# Shaping a minibinder against a heavy metal transporter

A phenylalanine on one of the target's strands sits at the heart of this site, where a helix and a strand of a 91-residue minibinder both meet it. The target is a heavy metal transporter from Burkholderiales, or possibly one domain of it. Every structure and binding outcome here is computed, not measured.

Target sequence: MIKLSIPDMSCGHCAGVITKTIKELDHDAVIAFDMPARTALLNTTAAQERVVASLADAGYPATVAR

Starting binder: DEKMFLKFAKALVEFKPKVEKKYGIDFEMLMRDGNIYRLFFDVNGIFGYVEIRDDDGDLTLSIESEDELSKEDEKKVKKAALEFIELLKNQ

Folding the sequences together gives this model.
Amino acid sequence: MIKLSIPDMSCGHCAGVITKTIKELDHDAVIAFDMPARTALLNTTAAQERVVASLADAGYPATVAR
Amino acid sequence: DEKMFLKFAKALVEFKPKVEKKYGIDFEMLMRDGNIYRLFFDVNGIFGYVEIRDDDGDLTLSIESEDELSKEDEKKVKKAALEFIELLKNQ
């Protein structure tokens, strides 16, 4: 799993948009959001750099966290 | 906390492929806010979530949906939710 920091993710609607964006790259992706931390755990076969680029295009710039 | 959140996420990885074939339910994402975990689903075009409240290890389960589920679909969601809880407890 990869951990993403998504500082502009402020609500459940945001999580829905992020999920749709990732699922367009990998329909079988597993996504878990920690709303107070504004982070997500992601299990995907999609390339990490493609995920980050697609999220930025959707308005949710993300960085890979440790 | 973060340890429990990771348990939920790992359980979902194992659970999702199994459930989609068995029940025809798409569990789209997991969301944590404090001690509340919501496992979001789509069943026959009706969005909802299974809410799991963790009160110091005491898990309480409820189901919410944006529209009324059929009796059959509600039964499937309840069965899937109980299987998820069993996976979580066995970690």
């Amino acid at each position: 799993m990869i951990k993403l920091s998504i500082p502009d993710m402020s609500c459940g609607h945001c999580a829905g948009v992020i999920t749709k964006t990732i699922k367009e790259l990998d329909h079988d992706a597993v996504i878990a959001f920690d709303m107070p931390a504004r982070t997500a755990l992601l299990n995907t076969t999609a390339a990490q750099e493609r995920v980050v680029a697609s999220l930025a295009d959707a308005g949710y710039p993300a960085t890979v966290a440790r | 906390d973060e340890k429990m959140f990771l348990k939920f996420a790992k359980a979902l990885v194992e659970f999702k492929p199994k459930v989609e074939k068995k029940y025809g339910i798409d569990f789209e994402m997991l969301m944590r806010d404090g001690n509340i975990y919501r496992l979001f689903f789509d069943v026959n075009g009706i969005f909802g979530y299974v809410e799991i409240r963790d009160d110091d290890g005491d898990l309480t389960l409820s189901i919410e949906s944006e529209d009324e589920l059929s009796k059959e679909d509600e039964k499937k969601v309840k069965k899937a939710a109980l299987e998820f809880i069993e996976l979580l407890k066995n970690q």

## 1. A9Y

Ala9, on the binder's first helix, touches the target's Met1. Which way, if any, does A9Y move binding?

Predicted binding improves, and the edit is carried forward. Tyr9 packs against the target's Met1, Ala32, Leu41, Leu42 and Asn43, and hydrogen-bonds to the Asn43 backbone. The ring probably covers a largely nonpolar patch that alanine cannot reach.

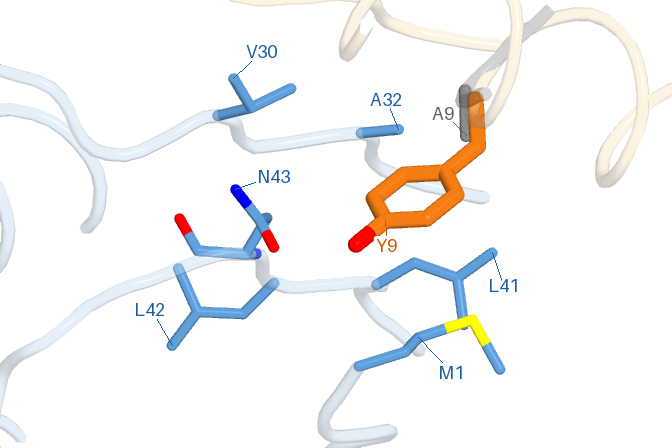
A9Y, with the old side chain gray, the new one orange, and target Met1, Val30, Ala32, Leu41, Leu42 and Asn43 blue. Here and below, any dashes link polar atoms that lie close in one sampled model; the text follows the consensus of the predictions, so the two can differ.

## 2. L6F + Y9W + L30K

Binder Leu6 touches target Met1, Tyr9 covers its patch, and binder Leu30 pairs backbones with target Ile31 and Phe33. Is L6F + Y9W + L30K one to keep, cut or shrug at?

Cut it: modelled binding worsens. Phe6 and Trp9 retain the packing, but Lys30 loses the Ile31 bond and lies near target Lys23. Charge repulsion and poorer strand pairing may contribute, though no edit is isolated.

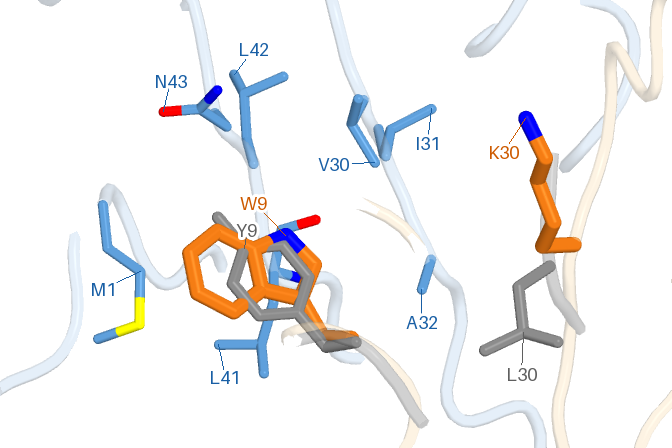
Y9W + L30K beside target Met1, Ile31, Ala32, Leu41 and Asn43.

## 3. F5M

Phe5, on the binder's first helix, rests against target Ala32, Phe33, Asp34 and Leu41. How does F5M affect the thermodynamic favourability of binding?

It is predicted to stay about the same, so Phe5 remains. Met5 reaches the same residues, suggesting that nonpolar bulk matters more here than an aromatic ring.

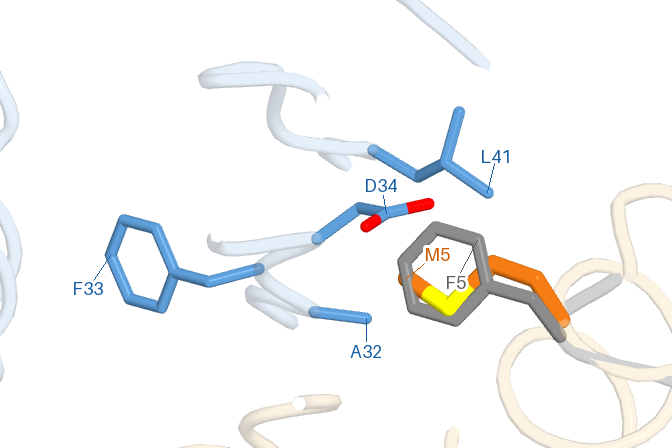
F5M beside target Ala32, Phe33, Asp34 and Leu41.

## 4. F5K + E28T + R32N

Binder Phe5 lies across the target's strands, loop residue Glu28 has a backbone hydrogen bond with target Lys23, and strand residue Arg32 forms a salt bridge with target Asp34. Is the effect of F5K + E28T + R32N on affinity positive, negative or null?

Negative, by prediction. Lys5 pairs with Asp34 but gives up the other packing, while Asn32 retains only backbone bonds. Those losses plausibly outweigh Thr28's contacts with target Lys23 and Ile31.

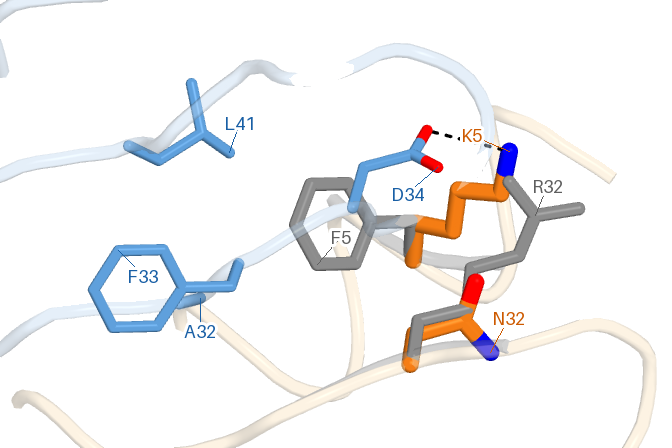
F5K + R32N beside target Ala32, Phe33, Asp34 and Leu41.

## 5. L6P

Leu6, on the binder's first helix, leans on target Met1. Does binding shift up or down with L6P?

The model shows no clear shift, and Leu6 stays. Pro6 has no stable contact with the target, so this link to Met1 seems dispensable. Proline often strains helices, but no penalty is evident.

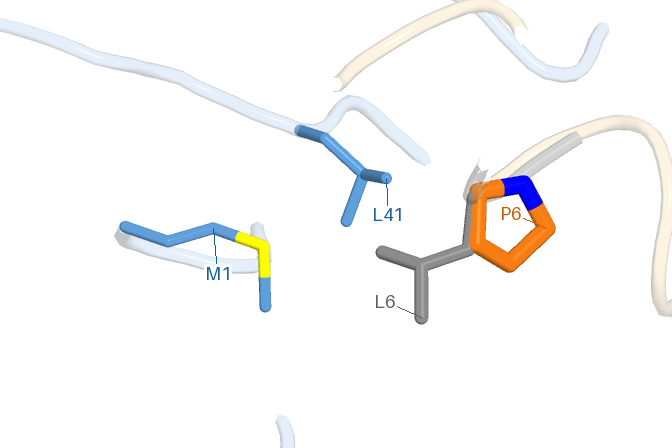
L6P near target Met1 and Leu41.

## 6. L6I

This candidate swaps binder Leu6, still against target Met1, for its isomer. What is the call on L6I: keep, cut or indifferent?

Indifferent, as predicted binding is essentially flat. Ile6 only grazes target Leu41, again suggesting a position at the rim of the interface.

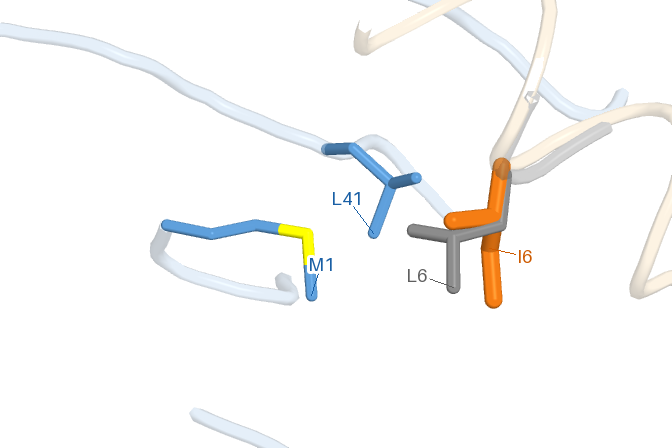
L6I near target Met1 and Leu41.

## 7. E28P + M29A

Where the binder's loop enters its first strand, Glu28 bonds with target Lys23 and Met29 touches target Ala15, Thr19 and Phe33. What does E28P + M29A do to the favourability of binding?

Computed favourability goes up, making this the best design so far. Pro28 sits against target Thr19 and Lys23 and pairs backbones with Ile31, while binder Ala29 touches Thr19, Ile31 and Phe33. Binder Lys16 and Glu20 gain hydrogen bonds to target His27, and binder Asp26 gains a salt bridge to Lys23. A stiffer loop and a smaller side chain may together let the binder settle closer.

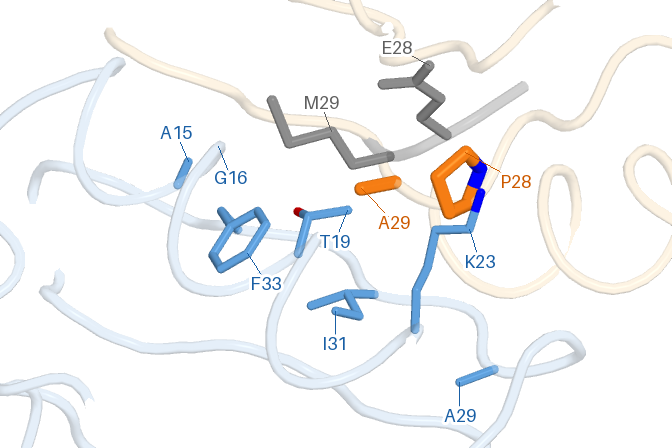
E28P + M29A beside target Ala15, Thr19, Lys23, Ile31 and Phe33.

## 8. Y9W + K16N + D33L

Binder Tyr9 bonds to the backbone of target Asn43, and binder Lys16 to that of His27 while touching Asp28 and Val30. On the binder's strand, Asp33 meets target Met35. Does Y9W + K16N + D33L raise affinity, lower it or neither?

Predicted affinity falls sharply. Trp9 packs broadly but lacks the hydrogen bond, Asn16 reaches only Val30, and Leu33 still meets Met35. Binder Val13 also loses its packing. A bulkier ring and a shorter residue 16 may unseat the helix, though the edits cannot be separated.

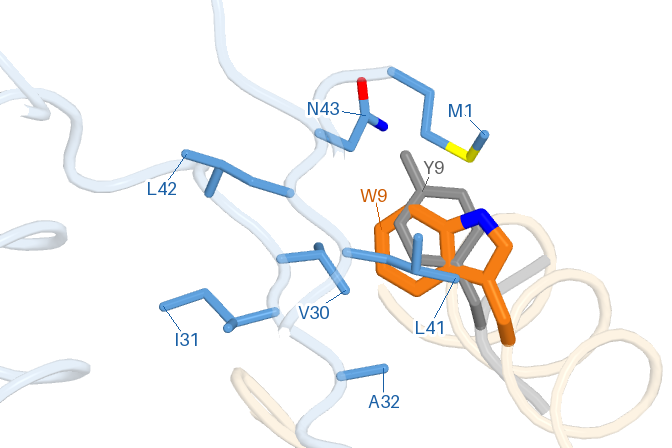
Y9W among target Met1, Val30, Ile31, Ala32, Leu41, Leu42 and Asn43.

## 9. L6I + P28H + D33N

Binder Leu6, Pro28 and Asp33 lie against the target's Met1, its Thr19 and Lys23, and its Met35, respectively. In which direction does L6I + P28H + D33N take binding?

Modelled binding deteriorates greatly. His28 and Asn33 preserve their predecessors' contacts and Ile6 skims target Leu41, but the hydrogen bonds to target His27 vanish. Since L6I alone is neutral in an earlier design, suspicion falls on the other edits, perhaps through loss of proline's rigidity.

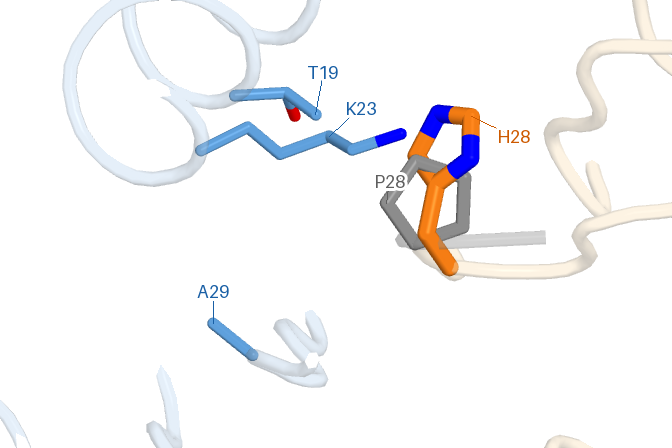
P28H beside target Thr19, Lys23 and Ala29.

## 10. L6I + K16H + A29R

Binder Leu6 touches target Met1, binder Lys16 bonds to target His27, and binder Ala29 nestles against target Thr19, Ile31 and Phe33. Should L6I + K16H + A29R stay or go, or does it not matter?

It goes, because expected binding worsens. Ile6 brushes target Leu41, His16 touches only Val30, and Arg29 lies on Ala15 and Phe33. The His27 bonds and the Lys23 salt bridge disappear. Arginine may be too bulky for the close fit, and histidine too short to replace lysine.

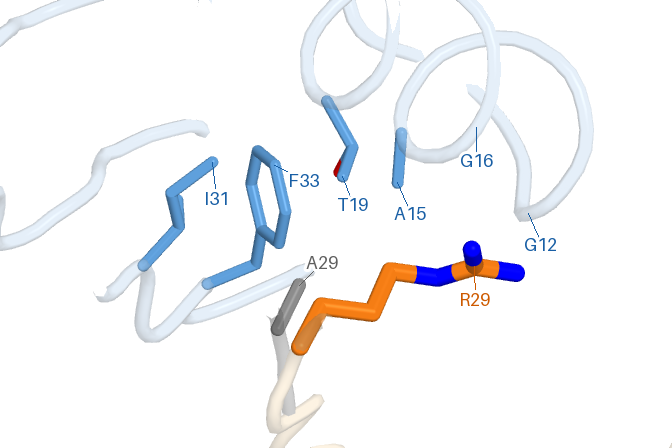
A29R beside target Ala15, Thr19, Ile31 and Phe33.

## 11. E2D + M31E + F40P

Binder Glu2 forms a salt bridge with target Lys3. On the binder's first strand, Met31 touches target Ala15, Phe33 and Met35, and on its second, Phe40 touches target Ala15 and Gly16. Is binding more or less favourable with E2D + M31E + F40P?

More favourable, the prediction says, and all three edits are carried forward. Asp2 loses the salt bridge and sits near the like-charged target Asp34, Glu31 keeps Ala15 and Met35, and Pro40 makes no lasting contact. Binder Leu30 and Arg32 gain packing on target Ala32 and Asp34, respectively, but the contacts do not really explain the gain.

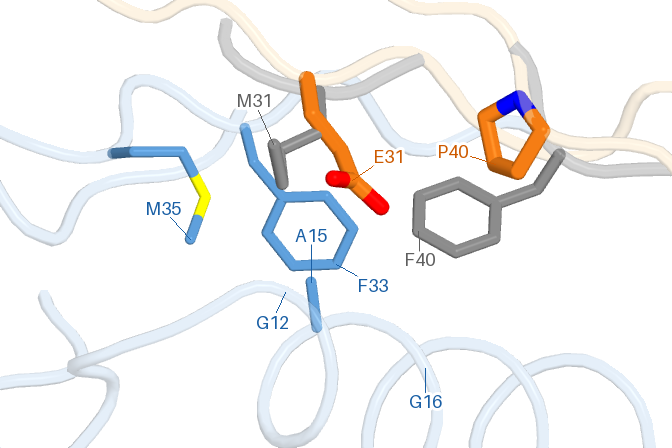
M31E + F40P beside target Gly12, Ala15, Gly16, Phe33 and Met35.

## 12. L6Y

Binder Leu6 now only skims target Met1 and Leu41. Is L6Y positive, negative or null for affinity?

Roughly null in the model, so Leu6 remains. Tyr6 just reaches Leu41, and even a large ring appears to find little to hold here.

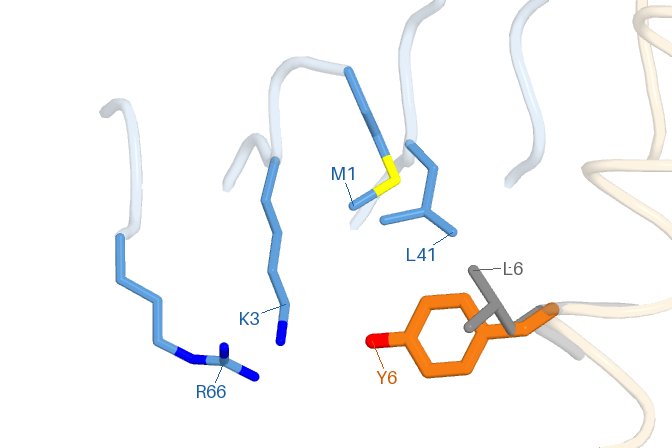
L6Y near target Met1, Lys3, Leu41 and Arg66.

## 13. L12M

Leu12, on the binder's first helix, presses against target Val30. Where does L12M send binding?

Downward, according to the prediction. Met12 still meets Val30, but binder Lys16 loses its packing on target Asp28 and Ala29, and binder Pro28 comes off target Lys23. Leucine's branched shape may seat the neighbouring interface better than flexible methionine does.

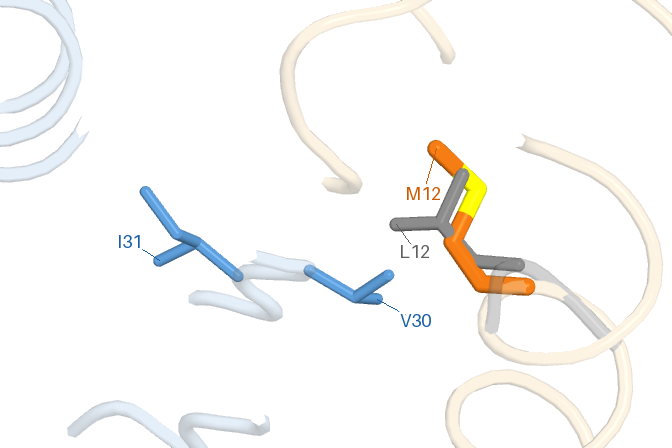
L12M beside target Val30 and Ile31.

## 14. D26E

Asp26, in the binder's loop, forms a salt bridge with target Lys23. Keep, cut or indifferent for D26E?

Cut, since computed binding worsens. Glu26 preserves the bridge and Tyr9 regains its bond to target Asn43, but binder Glu20 loses its bond to target His27. Accommodating the longer side chain may displace nearby contacts.

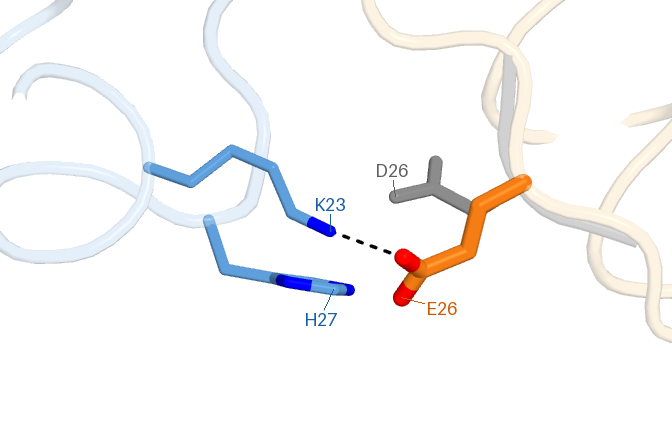
D26E beside target Lys23 and His27.

## 15. L30M

Binder Leu30 pairs backbones with target Ile31 and Phe33 and touches Ala32. How does the favourability of binding respond to L30M?

It is largely unaffected in the model, and Leu30 stays. Met30 makes the same contacts, probably because this position works mainly through its backbone and either nonpolar side chain suits Ala32.

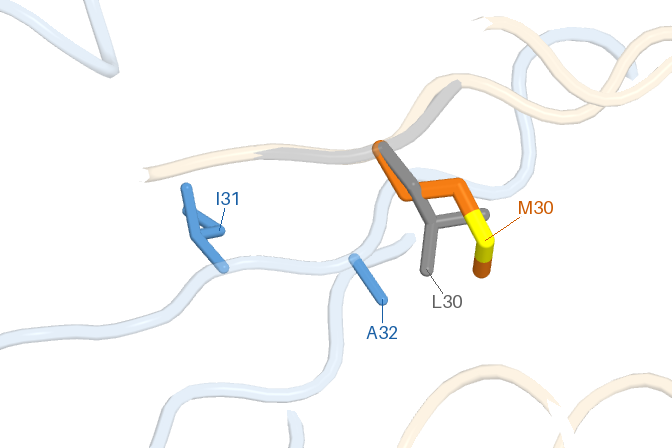
L30M beside target Ile31 and Ala32.

## 16. Y9A + K16H

Binder Tyr9 covers the patch around target Leu41, while binder Lys16 runs along the target from His27 to Val30. Does Y9A + K16H add to affinity, subtract from it or leave it alone?

It subtracts from predicted affinity. Ala9 reaches only target Met1, and His16 keeps target Asp28 and Val30 but loses the His27 bond. The result agrees with the gain from A9Y alone, although histidine may share the blame.

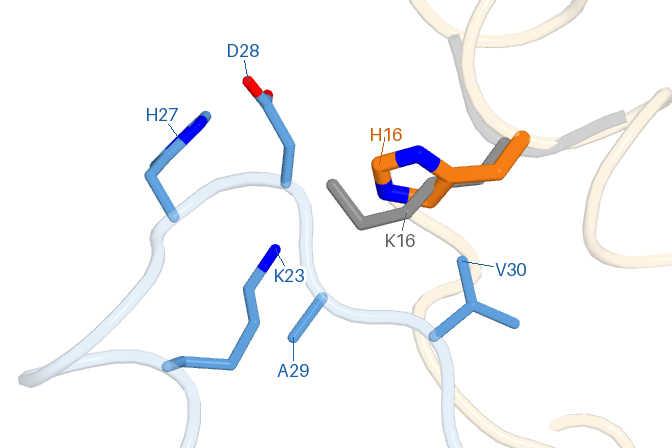
K16H beside target Lys23, His27, Asp28, Ala29 and Val30.

## The resulting design

Candidate 11 is the best overall, carrying E2D + A9Y + E28P + M29A + M31E + F40P. It is predicted to bind far better than the starting design, with a confidently modelled interface.

Final binder: DDKMFLKFYKALVEFKPKVEKKYGIDFPALERDGNIYRLPFDVNGIFGYVEIRDDDGDLTLSIESEDELSKEDEKKVKKAALEFIELLKNQ

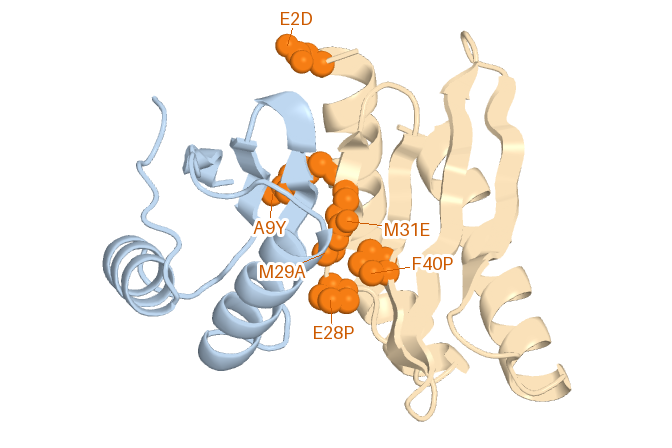
The final complex, with the target pale blue, the binder pale orange and side chains that differ from the start as orange spheres.

## What this target wants

The predictions favour a binder that extends the target's sheet, with the backbones of binder positions 28, 30 and 32 bonding to target Ile31, Phe33 and Met35. Along that stretch they favour proline at 28 together with alanine at 29, leucine or methionine at 30, and arginine at 32 facing target Asp34. At 26, aspartate is preferred over glutamate opposite target Lys23.

On the binder's helix, the clearest preference is tyrosine at 9, covering the patch around target Leu41. Position 5 takes phenylalanine or methionine, while Leu12 and Val13 cover target Val30, and Lys16 and Glu20 reach target His27. Position 6 is tolerant. Asp2, Glu31 and Pro40 are supported only as a set.

The predictions argue directly against methionine at 12 and glutamate at 26. They also discourage lysine at 5 or 30, tryptophan at 9, shorter residues at 16, histidine at 28 and arginine at 29, though each of these is seen only alongside other edits.